Biochemist: The target is the roadblock light chain of dynein, from a bony vertebrate. Where does our 63-residue minibinder sit on it?

Target: MAEVEETLKRIQAHRGVVATIVVNAEGIPIRTTLDNSTTVQYAGLLHQLTMKARSTVRDIDPQNDLTFLRIRSKKHEIMVAPDKEYLLIVIQNPCE

Starting binder: GEEEEDEDEEEENRALLRILKRAIKVVKKALEEAEQAGDEEEVREARRELRIFEIMYDDIAAQ

This is the structural model for those sequences.
């Protein structure tokens, strides 16, 4: 019975997840759940946006760093977890 | 299997686990702050985000 509950938790999380992409510091995708052409398009756009967000946070307060970026739209929520060397990008369906 | 190909995947997996551990810490802090503020929408979102990251962490760590 505990195995069923663990399986349901995994299904629920994956049901909401549209895409997972990992991008290196140069903007090159190294892991993805999408086809190649879509991955390259999304990685490029989100890498550029995230770099601007990091710059903006540092320009407002040089002692601060971007730790998490959340973008909510009509159809999706995009979560970006930045690191020194990589970006983790998760796109999910929004839920009220 | 093959010796050298596995080293690149292990390095990437280590990096992913590091990123996920950091993301989990950030989202847990956001959840705590949202609970104290009574921000029900943010509590719901942070819990969903935390669950996603924790499942991803467990999947990669099991490799």
């Amino acid at each position: 019975m505990a195995e069923v509950e663990e399986t349901l938790k995994r299904i629920q999380a994956h049901r909401g997840v549209v895409a997972t992409i990992v991008v290196n510091a140069e903007g090159i995708p190294i892991r993805t759940t999408l086809d190649n052409s879509t991955t390259v398009q999304y990685a490029g756009l989100l890498h550029q946006l995230t770099m601007k967000a990091r710059s903006t946070v540092r320009d407002i307060d040089p002692q601060n760093d971007l730790t998490f970026l959340r973008i909510r739209s009509k159809k999706h929520e995009i979560m970006v977890a930045p690191d020194k060397e990589y970006l983790l990008i998760v796109i999910q369906n929004p839920c009220e | 299997g093959e010796e050298e190909e596995d080293e690149d995947e292990e390095e990437e997996n280590r990096a992913l686990l590091r990123i996920l551990k950091r993301a989990i810490k950030v989202v847990k802090k956001a959840l705590e702050e949202a609970e104290q503020a009574g921000d029900e929408e943010e509590v719901r979102e942070a819990r969903r985000e935390l669950r996603i990251f924790e499942i991803m962490y467990d999947d990669i760590a099991a490799q």

Structural biologist: Two binder helices lie across a hydrophobic patch of the target's sheet, ringed by charged residues. All structures and binding effects here are computed, not measured. Each step modifies the best design so far, and only improvements carry forward.

Biochemist: What's the effect on binding of changing the binder's Arg48 to Tyr, Ile52 to His and Met56 to Val?

Structural biologist: Negative, and strongly so in the prediction. The original residues pack against target Val17, Leu88, Val90 and Gln92. The variant cannot be placed reliably, so lost packing is only a guess, and no single change takes the blame.

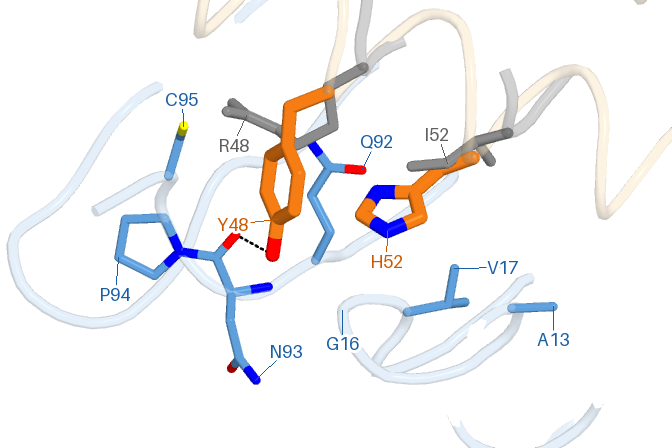
Arg48 to Tyr and Ile52 to His near target Val17 and Gln92, with old side chains gray, new ones orange and target residues blue. In every panel, a dashed line is a polar contact in that particular model; a bond that most other predictions lack is treated as absent in the text.

Biochemist: Is Glu49 to Gln, with Ile55 to Ala and Ile60 to Val, an improvement or a regression?

Structural biologist: A predicted regression. Gln49 hydrogen-bonds to target Glu77 but gives up the salt bridge to target Arg70. Ala55 loses packing on the target's first helix, and Val60 adds little contact.

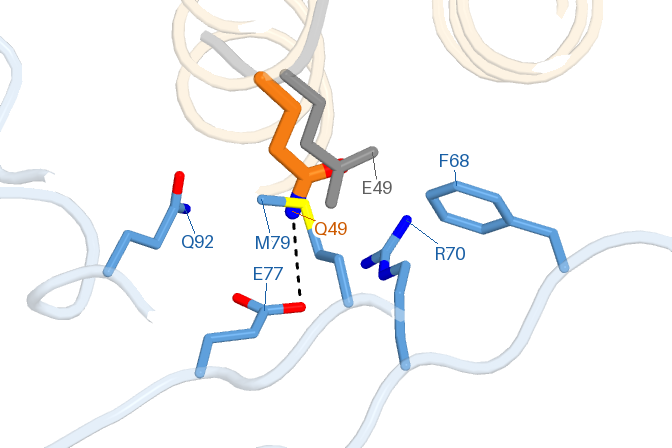
Glu49 to Gln beside target Arg70, Glu77 and Met79.

Biochemist: True or false: Glu12 to Ile changes binding very little.

Structural biologist: False; predicted binding improves, and the change stays. Glu12 packs on target Ile30, while Ile12 also reaches target Tyr86. A hydrophobic side chain probably suits those neighbors better than a carboxylate.

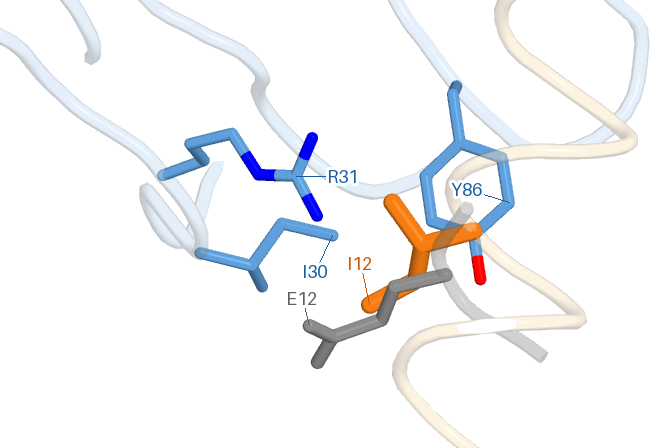
Glu12 to Ile beside target Ile30, Arg31 and Tyr86.

Biochemist: Say what Glu9 to Tyr, Arg22 to Ala and Phe53 to Tyr do to the interaction.

Structural biologist: They are predicted to loosen it greatly. Alanine cannot keep Arg22's salt bridge to target Asp83, and Tyr53 adds a hydroxyl where phenylalanine meets target Phe68 and Met79. Glu9 only grazes the target. With no dependable model of the new complex, the cause stays uncertain.

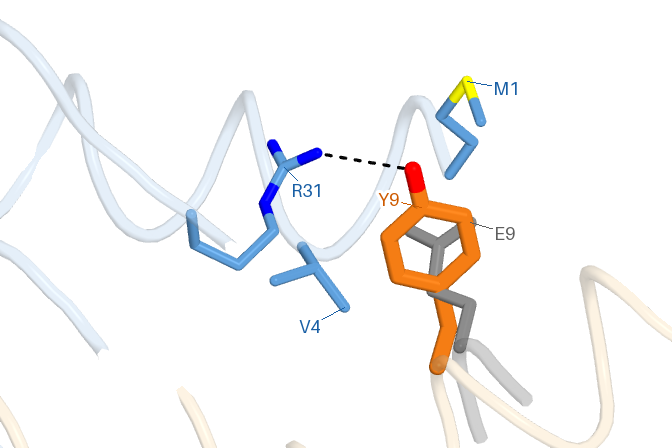
Glu9 to Tyr near target Met1, Val4 and Arg31.

Biochemist: What's the effect of Ala23 to Gln, in the first helix?

Structural biologist: Strongly negative, by prediction. Alanine just brushes target Ala81, while glutamine packs against it and target Phe68. However, binder Ile19 and Val27 lose packing, suggesting that the larger side chain crowds its neighbors off the surface.

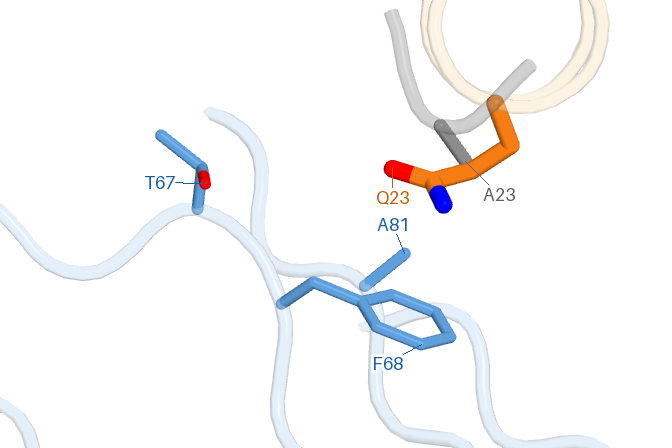
Ala23 to Gln beside target Thr67, Phe68 and Ala81.

Biochemist: Improvement or regression: Glu9 to Asp, Ile55 to Ala and Asp59 to Glu?

Structural biologist: A predicted improvement, so all three carry forward. Asp9 turns a glancing contact with target Arg31 into a salt bridge and packs on target Val4. The longer Glu59 keeps the bridge to target Arg10 and reaches target Ile11, while Ala55 gives up packing on target Ala13. Their contributions cannot be separated.

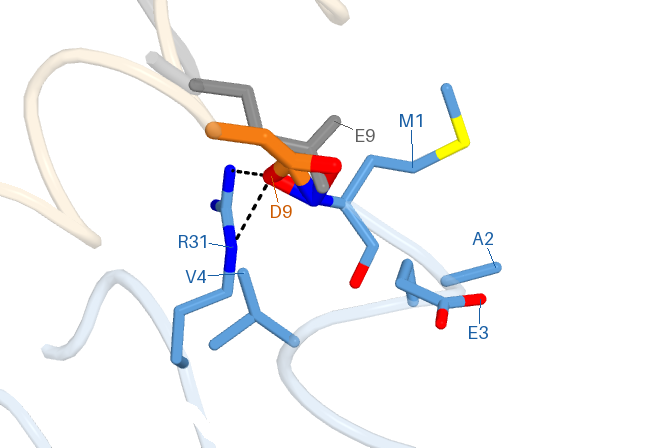
Glu9 to Asp near target Val4 and Arg31.

Biochemist: True or false: Glu5 to Leu, Asp8 to Ala and Val26 to Gly make little difference.

Structural biologist: False; computed binding deteriorates. These positions touch the target lightly at most before, and make no lasting contact after, so contacts explain little. Glycine may destabilize the binder's first helix.

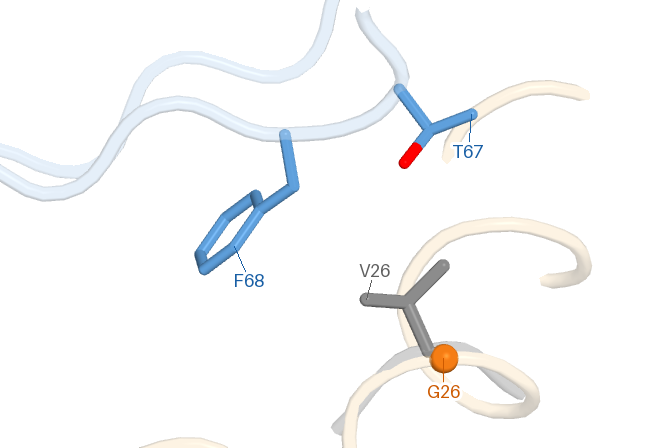
Val26 to Gly near target Thr67 and Phe68.

Biochemist: What do Asp9 to Val and Ile52 to Met do to the interaction?

Structural biologist: They loosen it sharply in the model. Val9 loses the bridge to target Arg31 and the packing on target Val4. Met52 gains target Val90, but binder Arg48 comes off target Gln92 and Pro94. Either change could be responsible.

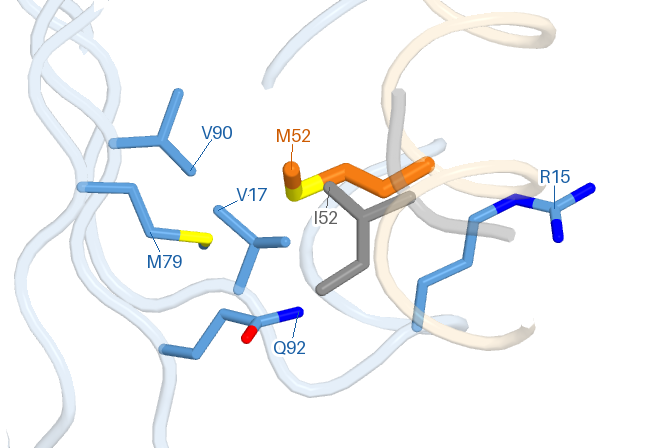
Ile52 to Met among target Val17, Met79, Val90 and Gln92.

Biochemist: What's the effect of Arg51 to Gly?

Structural biologist: Neutral, as predicted, so arginine stays. It has no stable target contact, and glycine only skims target Arg15, so there is probably little to lose.

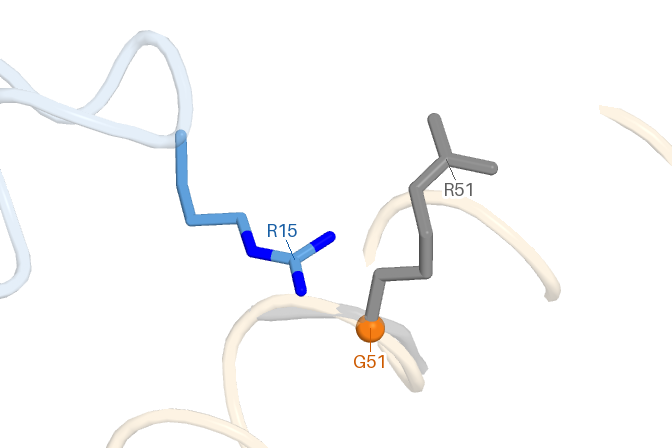
Arg51 to Gly near target Arg15.

Biochemist: Are Glu41 to Tyr and Ala46 to Thr, in the second helix, an improvement or a regression?

Structural biologist: A computed improvement, and both are kept. Neither original residue holds a target contact. Now Thr46's hydroxyl hydrogen-bonds to target Arg70, and Tyr41 brushes target Arg72. That bond may help, but neither change appears alone.

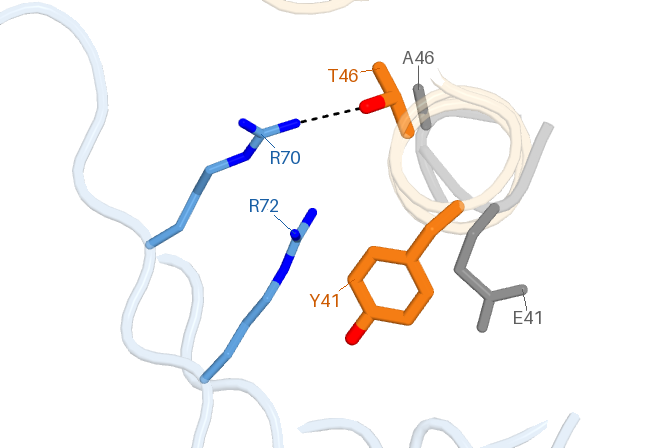
Ala46 to Thr and Glu41 to Tyr near target Arg70 and Arg72.

Biochemist: True or false: Glu45 to Arg changes binding very little.

Structural biologist: False; predicted binding deteriorates badly. Glu45 sits near the like charge of target Glu77, and arginine makes that a salt bridge. But it brings positive charge beside target Arg70 and Arg72, while binder Glu49 loses its bridge to the latter and binder Ile52 leaves target Met79. Those costs apparently outweigh the new pairing.

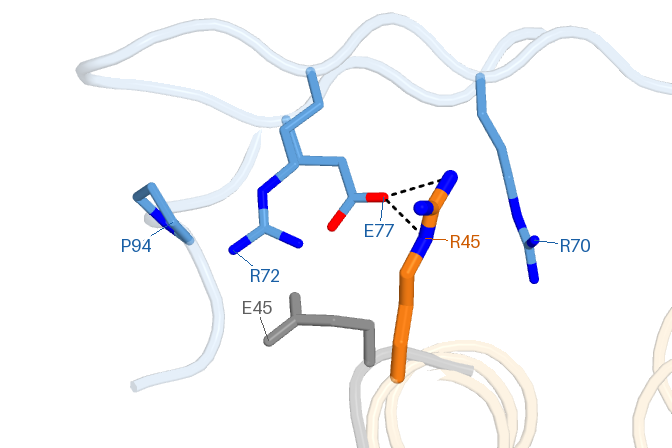
Glu45 to Arg among target Arg70, Arg72 and Glu77.

Biochemist: Say what Glu45 to Arg does together with Met56 to Leu.

Structural biologist: The pair greatly loosens the modelled interaction. Arg45 brings the same charge conflict. Leu56 keeps target Ile11 but loses target Leu88 and Val90, perhaps lacking methionine's reach. Its own cost is unclear, since Arg45 alone does so poorly.

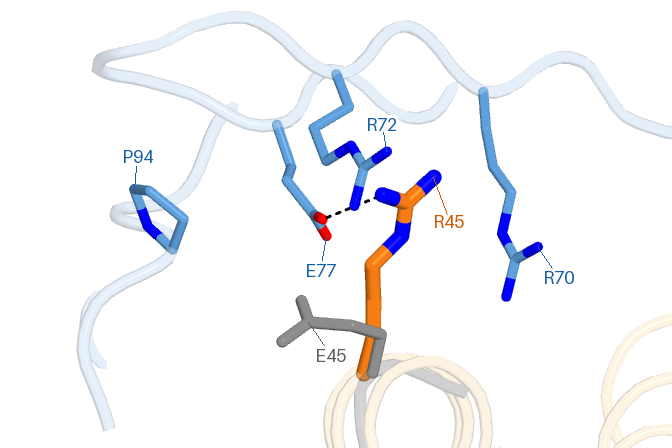
Glu45 to Arg near target Arg70, Arg72, Glu77 and Pro94.

Biochemist: What's the effect of Val27 to Tyr with Glu45 to Arg?

Structural biologist: Negative in the prediction, though less so than Arg45 alone. Tyr27 rests on target Phe68 as valine does. Arg45 now lies close to only one target arginine, Arg72, which may soften the penalty, but binder Glu49 still loses its bridge there.

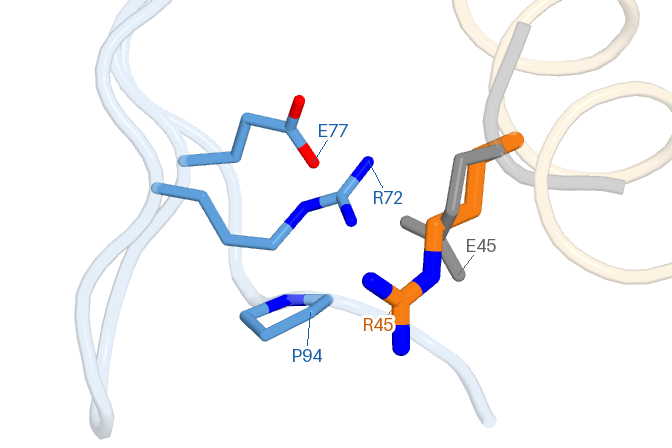
Glu45 to Arg near target Arg72, Glu77 and Pro94.

Biochemist: Is Glu49 to Gln alone an improvement or a regression over the best design so far?

Structural biologist: A predicted regression. Salt bridges to target Arg70 and Arg72 give way to hydrogen bonds with target Arg70 and Glu77. Pairing with both arginines seems worth more than relieving repulsion from the nearby acid.

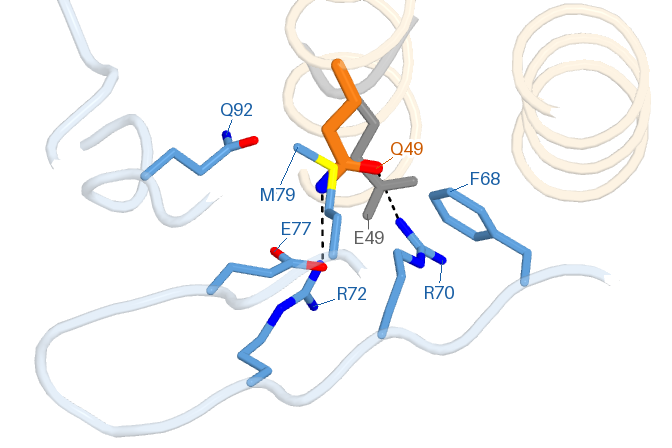
Glu49 to Gln among target Arg70, Arg72, Glu77 and Met79.

Biochemist: True or false: Asp8 to Glu with Glu45 to Arg leaves binding much the same.

Structural biologist: False; modelled binding deteriorates steeply. Glu8, in a binder loop, gains only a faint contact with target Arg31. Arg45 again faces target Arg70 and Arg72, and binder Glu49 and Ile52 again lose contacts.

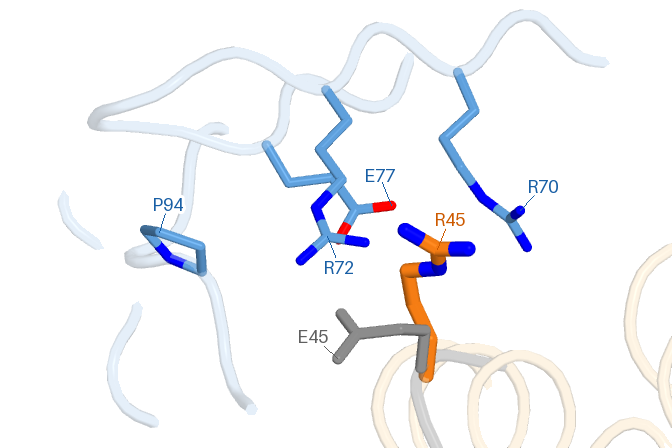
Glu45 to Arg beside target Arg70, Arg72 and Glu77.

Biochemist: What do Asp8 to Glu, Ala23 to Gln and Glu49 to Gln do to the interaction?

Structural biologist: They are expected to loosen it greatly. Glu8 gains a salt bridge to target Arg31, and Gln23 bonds to the backbone of target Thr67. But Gln49 forfeits both arginine bridges, and binder Ile19 and Val27 lose packing, echoing each glutamine's separate result.

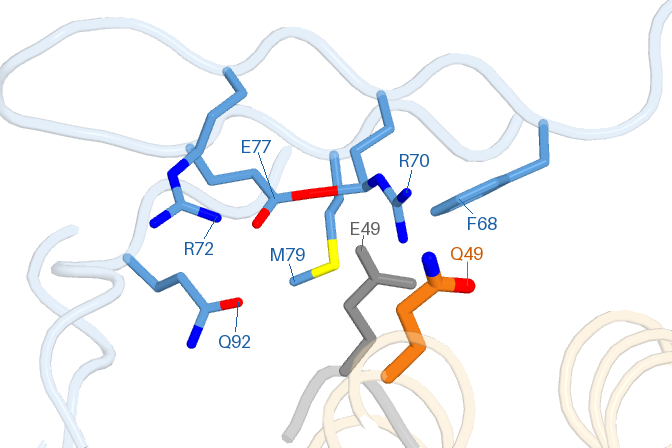
Glu49 to Gln near target Phe68, Arg70, Arg72 and Glu77.

Biochemist: What's the effect of Val26 to Ile?

Structural biologist: Neutral, by prediction, so valine stays. Isoleucine packs against target Thr67 and Phe68, which valine hardly reaches. The contacts don't explain why that brings no gain.

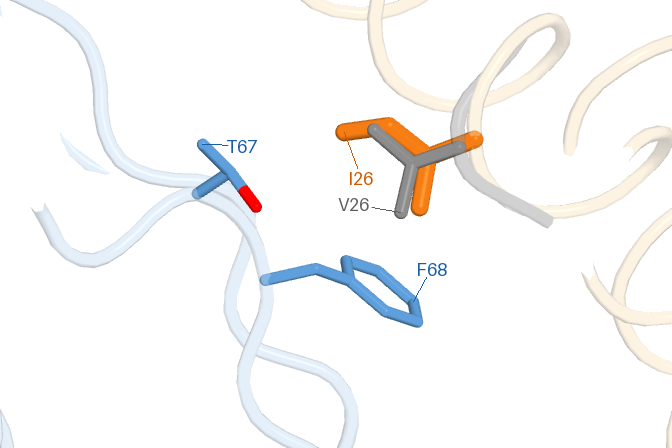
Val26 to Ile beside target Thr67 and Phe68.

Biochemist: Which design comes out best overall?

Structural biologist: The one combining Glu9 to Asp, Glu12 to Ile, Glu41 to Tyr, Ala46 to Thr, Ile55 to Ala and Asp59 to Glu. Its predicted binding is far better than the starting design's, and its interface is modelled with confidence.

Final binder: GEEEEDEDDEEINRALLRILKRAIKVVKKALEEAEQAGDEYEVRETRRELRIFEAMYDEIAAQ

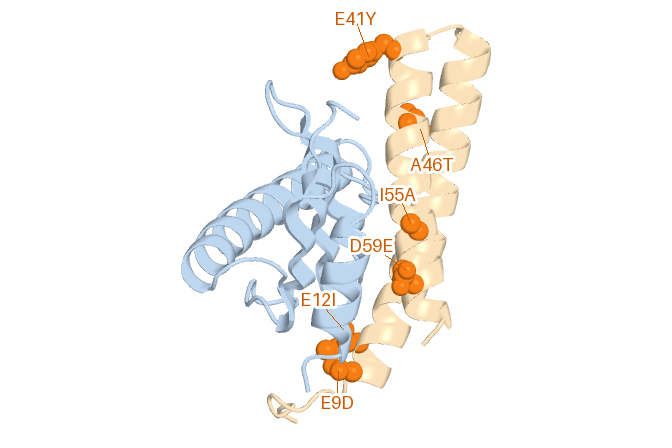
The final complex, with the target pale blue, the binder pale orange and side chains that differ from the start as orange spheres.

Biochemist: So what does this target want from a binder?

Structural biologist: The predictions favor a hydrophobic center with matched charges around it. On the binder's first helix, Ile12 covers target Ile30, Leu16, Ile19 and Leu20 gather on target Leu88, and Val27 meets target Phe68. On the second, Ile52, Phe53 and Met56 cover target Val17, Met79 and Val90.

At the rim, the favored design has acids at binder positions 9, 42, 49 and 59, facing target Arg31, Arg70, Arg72 and Arg10, plus a hydroxyl at 46 for target Arg70. Binder Arg18 and Arg22 answer the acidic target loop containing Asp83 and Glu85.

The predictions also favor keeping binder position 23 small, leaving 49 charged and avoiding arginine at 45. At those positions, a substitution can gain an attractive contact and still fare worse as established contacts are lost.